A cysteine, set in a loop just ahead of a helix, was the most distinctive residue of the site. The target was a bacterial arsenate reductase, an enzyme that converts arsenate to arsenite, and its partner was a 75-residue minibinder.

Target sequence: MKATIWHNPKCGTSRNTLAILEAREDIDLTVVEYLKTPPSRDKLAQLYRDAGMSPREGLRLRGTDAAERGLPDAGDDQVLDAMADDPRLIERPLVETEKGVRLCRPKEAVDEIL

Starting binder: MSLRERFELRLRQLREYYEIFKNSKNERVRRFLKIMEGVLAEPEAPDLSLRESIEHLEFLIGYLRRQLRKMRARQ

In silico complex, binder last:
């Protein structure tokens, strides 16, 4: 099964989720460090759509200026544009498999798409 | 044993496994080593509770313990 994780190596939840995926020999895993290789706006839109989430639900509020910029109250296009411009605004980890997309907070959410 | 003592024990155990596997050529093990390096550099991630950190250490140790058994069984 093919899977992709948008990963931050400094984030405990992202590391925990990565370890779950790496422990499974049936997964062909691609690891994207999204702070170095940001997803495109269109990819973000697709990920949130497939996760059943609005982009606002994917905002990282802790440690960012998202709230100060009014992003939690903004429209989807404005949030997606901001995330594409500053990937630190993207809450992590997002995981995509052939079964769907989940924001894996908590890490156990990944089990729903394995 | 307190949560703090359990955490310190698991961290010590993980360091021991890292030393055993640090030169492994197994690709999956090497990917785990990268995760372990992150943990060893910052054992208490800001977004995790102490209990969650212990659970993560135990998950990694469990995986490596199984890999060690596989390696020794081939000899």
């Amino acid at each position: 099964m093919k899977a992709t994780i948008w990963h931050n190596p400094k984030c405990g939840t992202s590391r925990n989720t990565l370890a779950i995926l790496e422990a499974r020999e049936d997964i062909d895993l691609t690891v994207v460090e999204y702070l170095k290789t940001p997803p495109s706006r269109d990819k973000l839109a697709q990920l949130y759509r497939d996760a059943g989430m609005s982009p606002r639900e994917g905002l990282r509020l802790r440690g960012t200026d998202a709230a100060e910029r009014g992003l939690p109250d903004a429209g989807d296009d404005q949030v997606l544009d901001a995330m594409a411009d500053d990937p630190r605004l993207i809450e992590r980890p997002l995981v995509e498999t052939e079964k769907g997309v989940r924001l894996c907070r908590p890490k156990e959410a990944v089990d729903e798409i394995l | 044993m307190s949560l703090r003592e359990r955490f310190e024990l698991r961290l010590r155990q993980l360091r021991e496994y890292y030393e055993i596997f640090k030169n492994s050529k197994n690709e999956r093990v090497r990917r785990f080593l990268k995760i372990m390096e992150g943990v060893l550099a910052e054992p208490e991630a800001p977004d995790l509770s102490l209990r969650e950190s212990i659970e993560h250490l135990e998950f990694l140790i469990g995986y490596l313990r199984r890999q060690l058994r596989k390696m020794r069984a081939r000899q």

All structures and binding outcomes here were computer predictions, and none was measured.

The site ran from the target's Cys11 loop along the helix spanning Gly12 to Ala23 and into the following loop and strand, and also took in Arg105. The binder met it with helix 2 (Arg28, Arg31, Phe32, Ile35), a loop (Asp47, Leu48) and helix 3 (His56, Phe59, Tyr63, Lys70). Each step made one swap in the baseline, meaning the best binder so far.

## Step 1: Tyr63 to Glu

Relative to the starting baseline, Tyr63 to Glu was predicted to be highly detrimental to binding. Glu still lay against the target's Ala23, as the ring had, but helix 2 suffered: Arg28 lost its salt bridge to target Glu22, Arg31 its hydrogen bond to the target's Leu29 backbone, and Phe32 its contact with target Ala19. A carboxylate probably suited this nonpolar spot poorly. Tyr63 stayed.

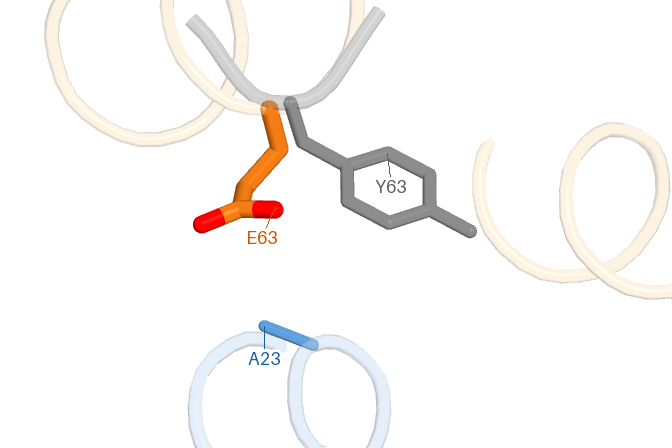
Tyr63 to Glu beside target Ala23, with the old side chain in gray, the new one in orange and the target residue in blue. Only one of the repeated predictions is pictured each time, with dashes for its possible hydrogen bonds; only those that persist from model to model count as bonds in the text.

## Step 2: Asp47 to Tyr

The computed call for Asp47 to Tyr was that binding went sharply down. In the binder's loop, Asp47 had hydrogen-bonded to the backbone of target Gly12 and Thr13 and to the Thr13 side chain, and formed a salt bridge with target Arg105. The variant could not be placed reliably. A small anion suits the exposed amides at the start of a helix, a role that a bulky, neutral ring presumably could not fill. Asp47 was kept.

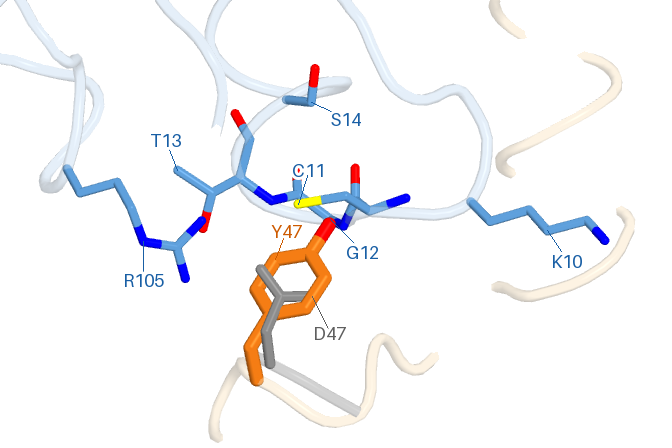
Asp47 to Tyr, laid onto the earlier design's pose, near target Cys11, Gly12, Thr13 and Arg105.

## Step 3: Arg31 to Tyr

Arg31 to Tyr was entered as strongly unfavorable for predicted binding. From helix 2, the arginine had rested against target Glu22, paired with its charge and reached the target's Leu29 backbone. No dependable binding mode emerged with Tyr, plausibly because it lacked both the positive charge and the flexible reach. The swap was dropped.

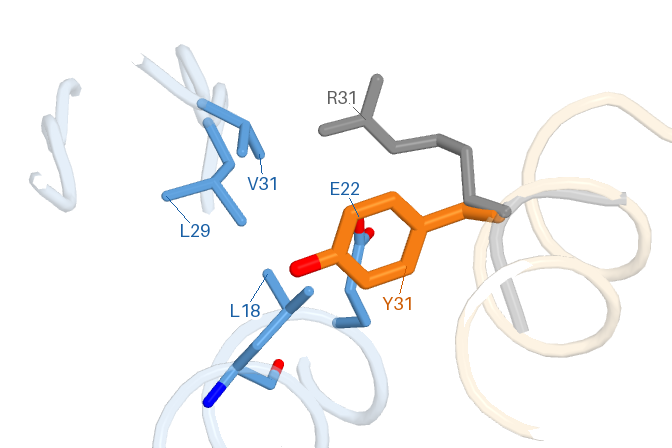
Arg31 to Tyr, laid onto the earlier design's pose, with target Leu18, Glu22, Leu29 and Val31.

## Step 4: Arg28 to His

Where Arg28 to His was made, modelled affinity fell steeply. Arg28, on helix 2, had formed a salt bridge with target Glu22 and a hydrogen bond to the target's Ile27 backbone. His merely leaned on target Glu25, and seemed too short and too weakly charged to replace those links. The baseline stood.

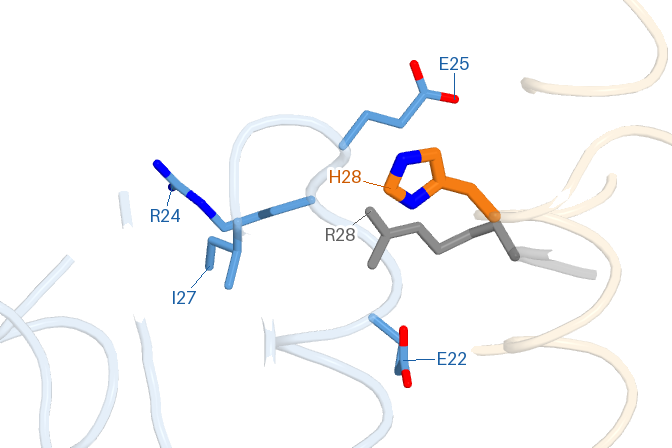
Arg28 to His among target Glu22, Arg24, Glu25 and Ile27.

## Step 5: His56 to Tyr

With His56 to Tyr built in, the target was expected to find the binder a much looser partner. His56, on helix 3, had touched and hydrogen-bonded to target Asn16. The variant's placement was uncertain, so its contacts offered no explanation, although the hydroxyl at the ring's tip may have been hard to accommodate. Tyr was not carried forward.

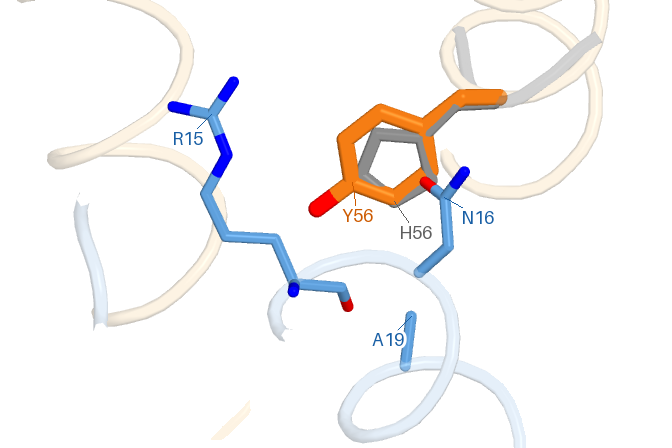
His56 to Tyr facing target Arg15, Asn16 and Ala19.

## Step 6: Gly38 to Leu

Relative to the baseline, Gly38 to Leu did not appreciably alter the predicted association. Gly38, on helix 2, had only grazed target Arg15. Leu settled against target Pro9 and Arg15, while binder Asp47 lost its packing against target Gly12. The added nonpolar contact apparently brought no net benefit, and the baseline was unchanged.

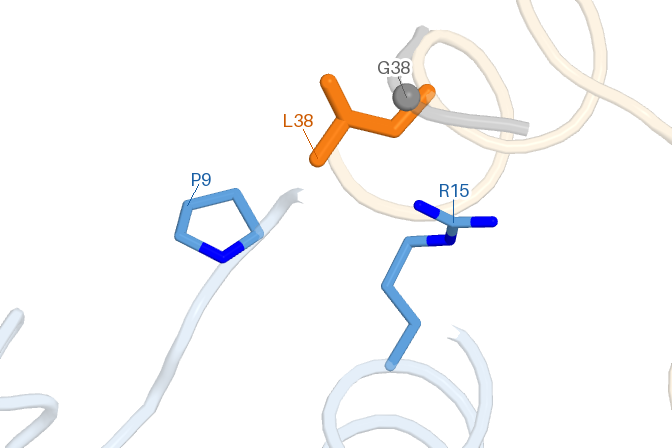
Gly38 to Leu next to target Pro9 and Arg15.

## Step 7: Arg31 to Ser

Arg31 to Ser was computed to be very detrimental to binding compared with the baseline. As with Tyr here, the variant had no trustworthy pose. Ser was too short to reproduce the arginine's links to target Glu22 and Leu29. Since both a large and a small neutral residue fared badly, the missing charge and hydrogen bonding looked more important than size. Arg31 remained.

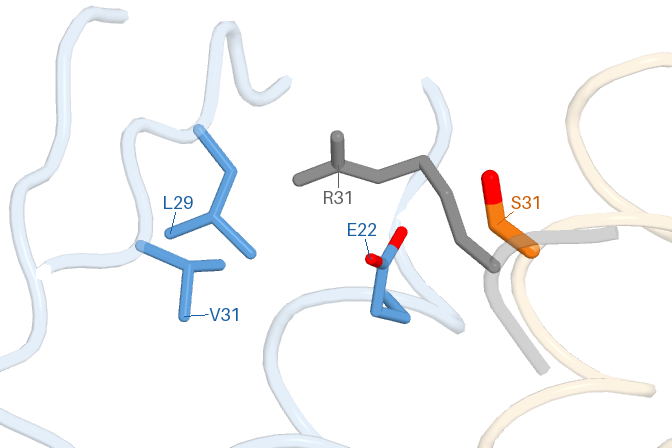
Arg31 to Ser with target Glu22, Leu29 and Val31.

## Step 8: Leu48 to Met

For Leu48 to Met, the call was that predicted binding stayed about flat. Met covered target Gly12 from the binder's loop as Leu had, though neighboring Asp47 no longer pressed against that glycine. Either hydrophobic side chain seemed adequate, and Leu48 was retained.

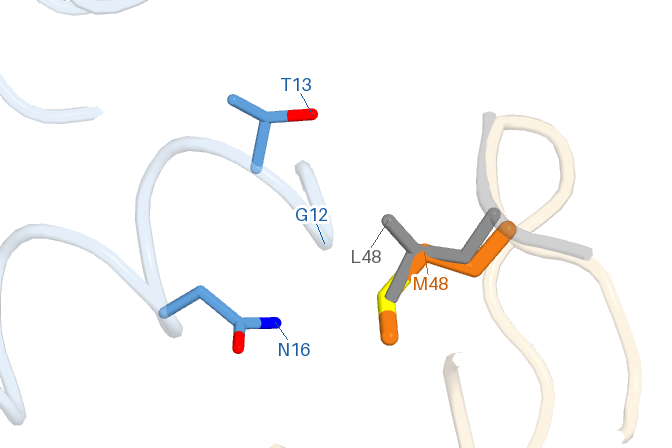
Leu48 to Met near target Gly12, Thr13 and Asn16.

## Step 9: Glu52 to His

The entry for Glu52 to His read strongly unfavorable for modelled binding. Glu52, on helix 3, had only brushed target Asn16, and His made no lasting contact with the target. These contacts did not explain so large a loss. Glu52 stayed.

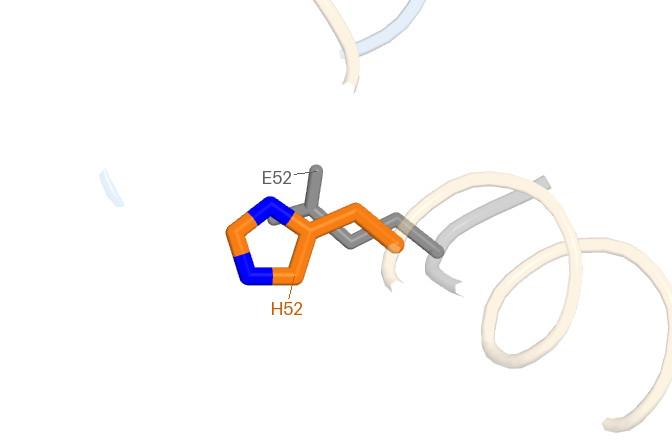
Glu52 to His, with no target residue close enough to be drawn.

## Step 10: His56 to Phe

Where His56 to Phe was made, predicted affinity climbed substantially. Phe gave up the hydrogen bond to target Asn16 but spread across target Arg15, Asn16 and Ala19. The binder's Gly38 backbone gained a hydrogen bond to target Arg15, while Arg28 lost its salt bridge to target Glu22 and Asp47 its packing against target Gly12.

Broader nonpolar contact along the target helix probably outweighed those losses. Tyr differed from Phe only by a hydroxyl, which suggested that the spot welcomed the ring but not a polar tip. The Phe56 variant became the baseline.

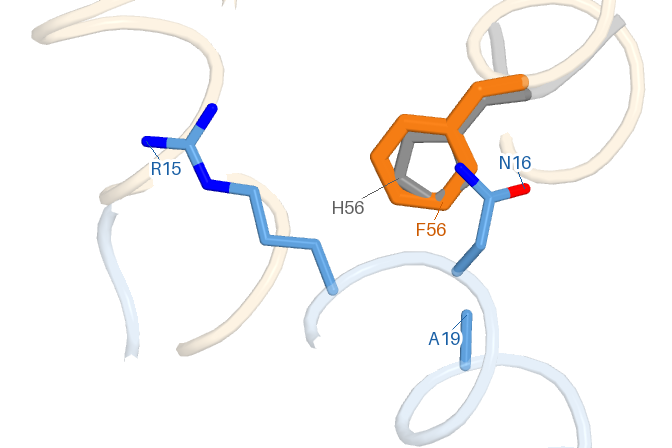
His56 to Phe facing target Arg15, Asn16 and Ala19.

## Step 11: Arg28 to Glu

With Arg28 to Glu engineered in, the target was predicted to find the binder a far looser partner. In the new baseline, Arg28 hydrogen-bonded to the target's Arg24 backbone and lay along target Glu25. Glu lost that bond and put a negative charge beside Glu25, and binder Arg31 let go of the target's Leu29 backbone. Repulsion likely compounded the lost bonding. The swap was discarded.

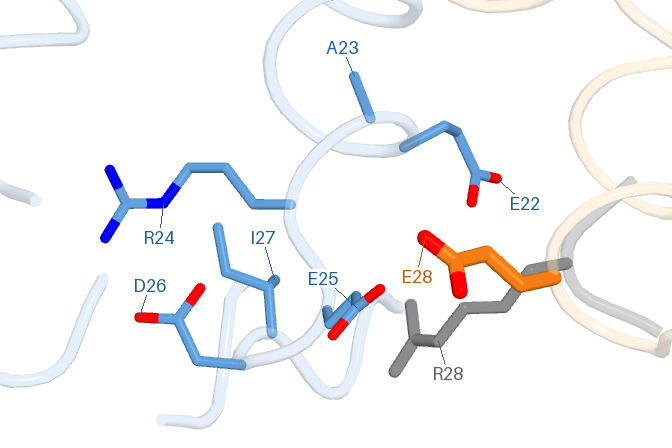
Arg28 to Glu beside the target stretch from Glu22 to Ile27.

## Step 12: Tyr63 to Ala

Relative to the baseline, Tyr63 to Ala greatly weakened the computed association. Ala no longer reached target Ala23, and binder Phe32 lost contact with target Ala19, although binder Arg28 gained a hydrogen bond to the target's Glu22 backbone. Phe32 had shifted in the same way with Glu63, so the ring may have helped to seat helix 2 as well as covering the target. Tyr63 was kept.

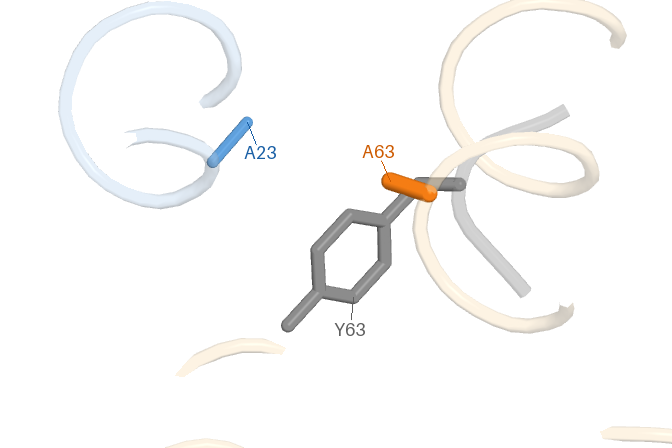
Tyr63 to Ala opposite target Ala23.

## Step 13: Phe59 to Ala

Phe59 to Ala was expected to be severely detrimental to binding relative to the baseline. From helix 3, Phe59 had covered target Ala19, Ile20 and Ala23, and without it the binder found no convincing position. A methyl group presumably left this hydrophobic patch largely uncovered. The baseline held.

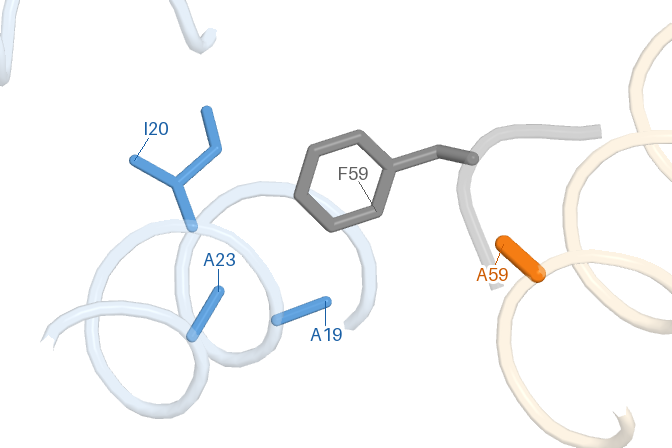
Phe59 to Ala with target Ala19, Ile20 and Ala23.

## Step 14: Arg28 to Asn

The call for Arg28 to Asn was that modelled binding went down. The hydrogen bond to the target's Arg24 backbone disappeared, and contact with target Glu25 became marginal. Asn could donate hydrogen bonds but probably lacked the reach, and it was not adopted.

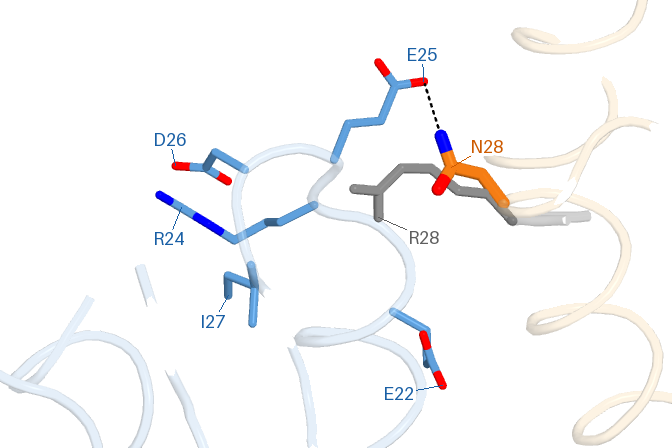
Arg28 to Asn near target Glu22, Arg24, Glu25, Asp26 and Ile27.

## Step 15: Arg28 to Met

Arg28 to Met was entered as unfavorable for predicted binding. Met preserved the contact with target Glu25 but could not hydrogen-bond to the target's Arg24 backbone. Length alone thus seemed insufficient without the arginine's charged end. Arg28 stayed.

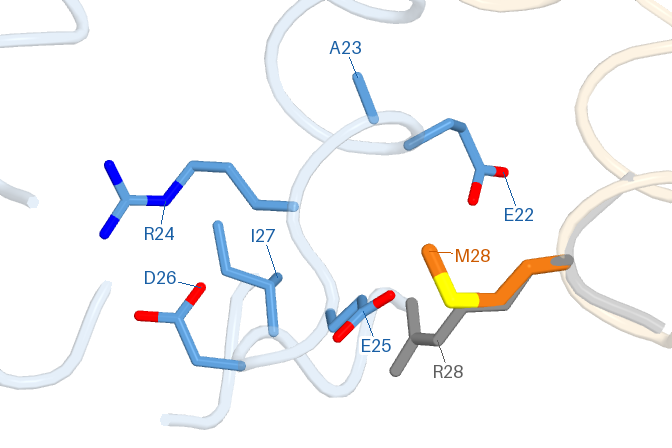
Arg28 to Met alongside target residues Glu22 to Ile27.

## Step 16: Gly38 to Asp

Where Gly38 to Asp was made, computed affinity rose. Like Gly, Asp hydrogen-bonded to target Arg15 through its backbone, so its contacts did not account for the gain. Attraction between the carboxylate and the nearby arginine was plausible, and would fit the neutral result with Leu on the earlier baseline, but no salt bridge appeared. Asp38 was carried forward.

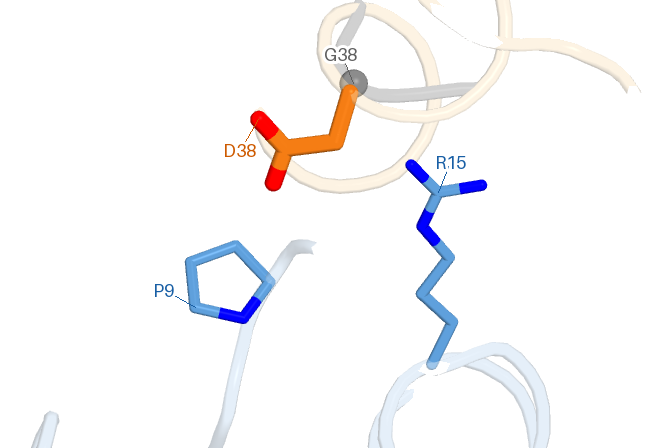
Gly38 to Asp next to target Pro9 and Arg15.

## The final design and the target's preferences

The best design combined His56 to Phe with Gly38 to Asp. It was predicted, with a confidently modelled interface, to bind far better than the start.

Final binder: MSLRERFELRLRQLREYYEIFKNSKNERVRRFLKIMEDVLAEPEAPDLSLRESIEFLEFLIGYLRRQLRKMRARQ

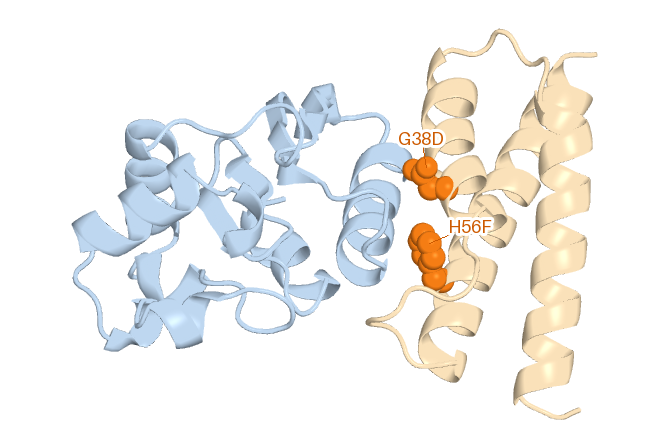
The final complex, with the target in pale blue, the binder in pale orange and the changed side chains, Asp38 and Phe56, as orange spheres.

The predictions favored aromatic cover of the target helix around Ala19 and Ala23, supplied by binder Phe56, Phe59 and Tyr63. Binder Phe32 and Ile35 shared that surface but were never varied.

Around this core, the predictions favored complementary charge. The target's acidic end, at Glu22 and Glu25, suited long, positive hydrogen-bond donors at binder positions 28 and 31, with the untested Lys70 also pairing with Glu25. The other end suited acids: binder Asp47 at target Gly12, Thr13 and Arg105, and binder Asp38 near target Arg15. Binder position 48 accepted Leu or Met, and Glu was preferred to His at 52 for unclear reasons.

The binder changes to avoid, on these predictions, were removing the rings at 59 or 63, placing an acid at 28 or 63, giving up either arginine at 28 or 31, and putting Tyr at 47 or 56.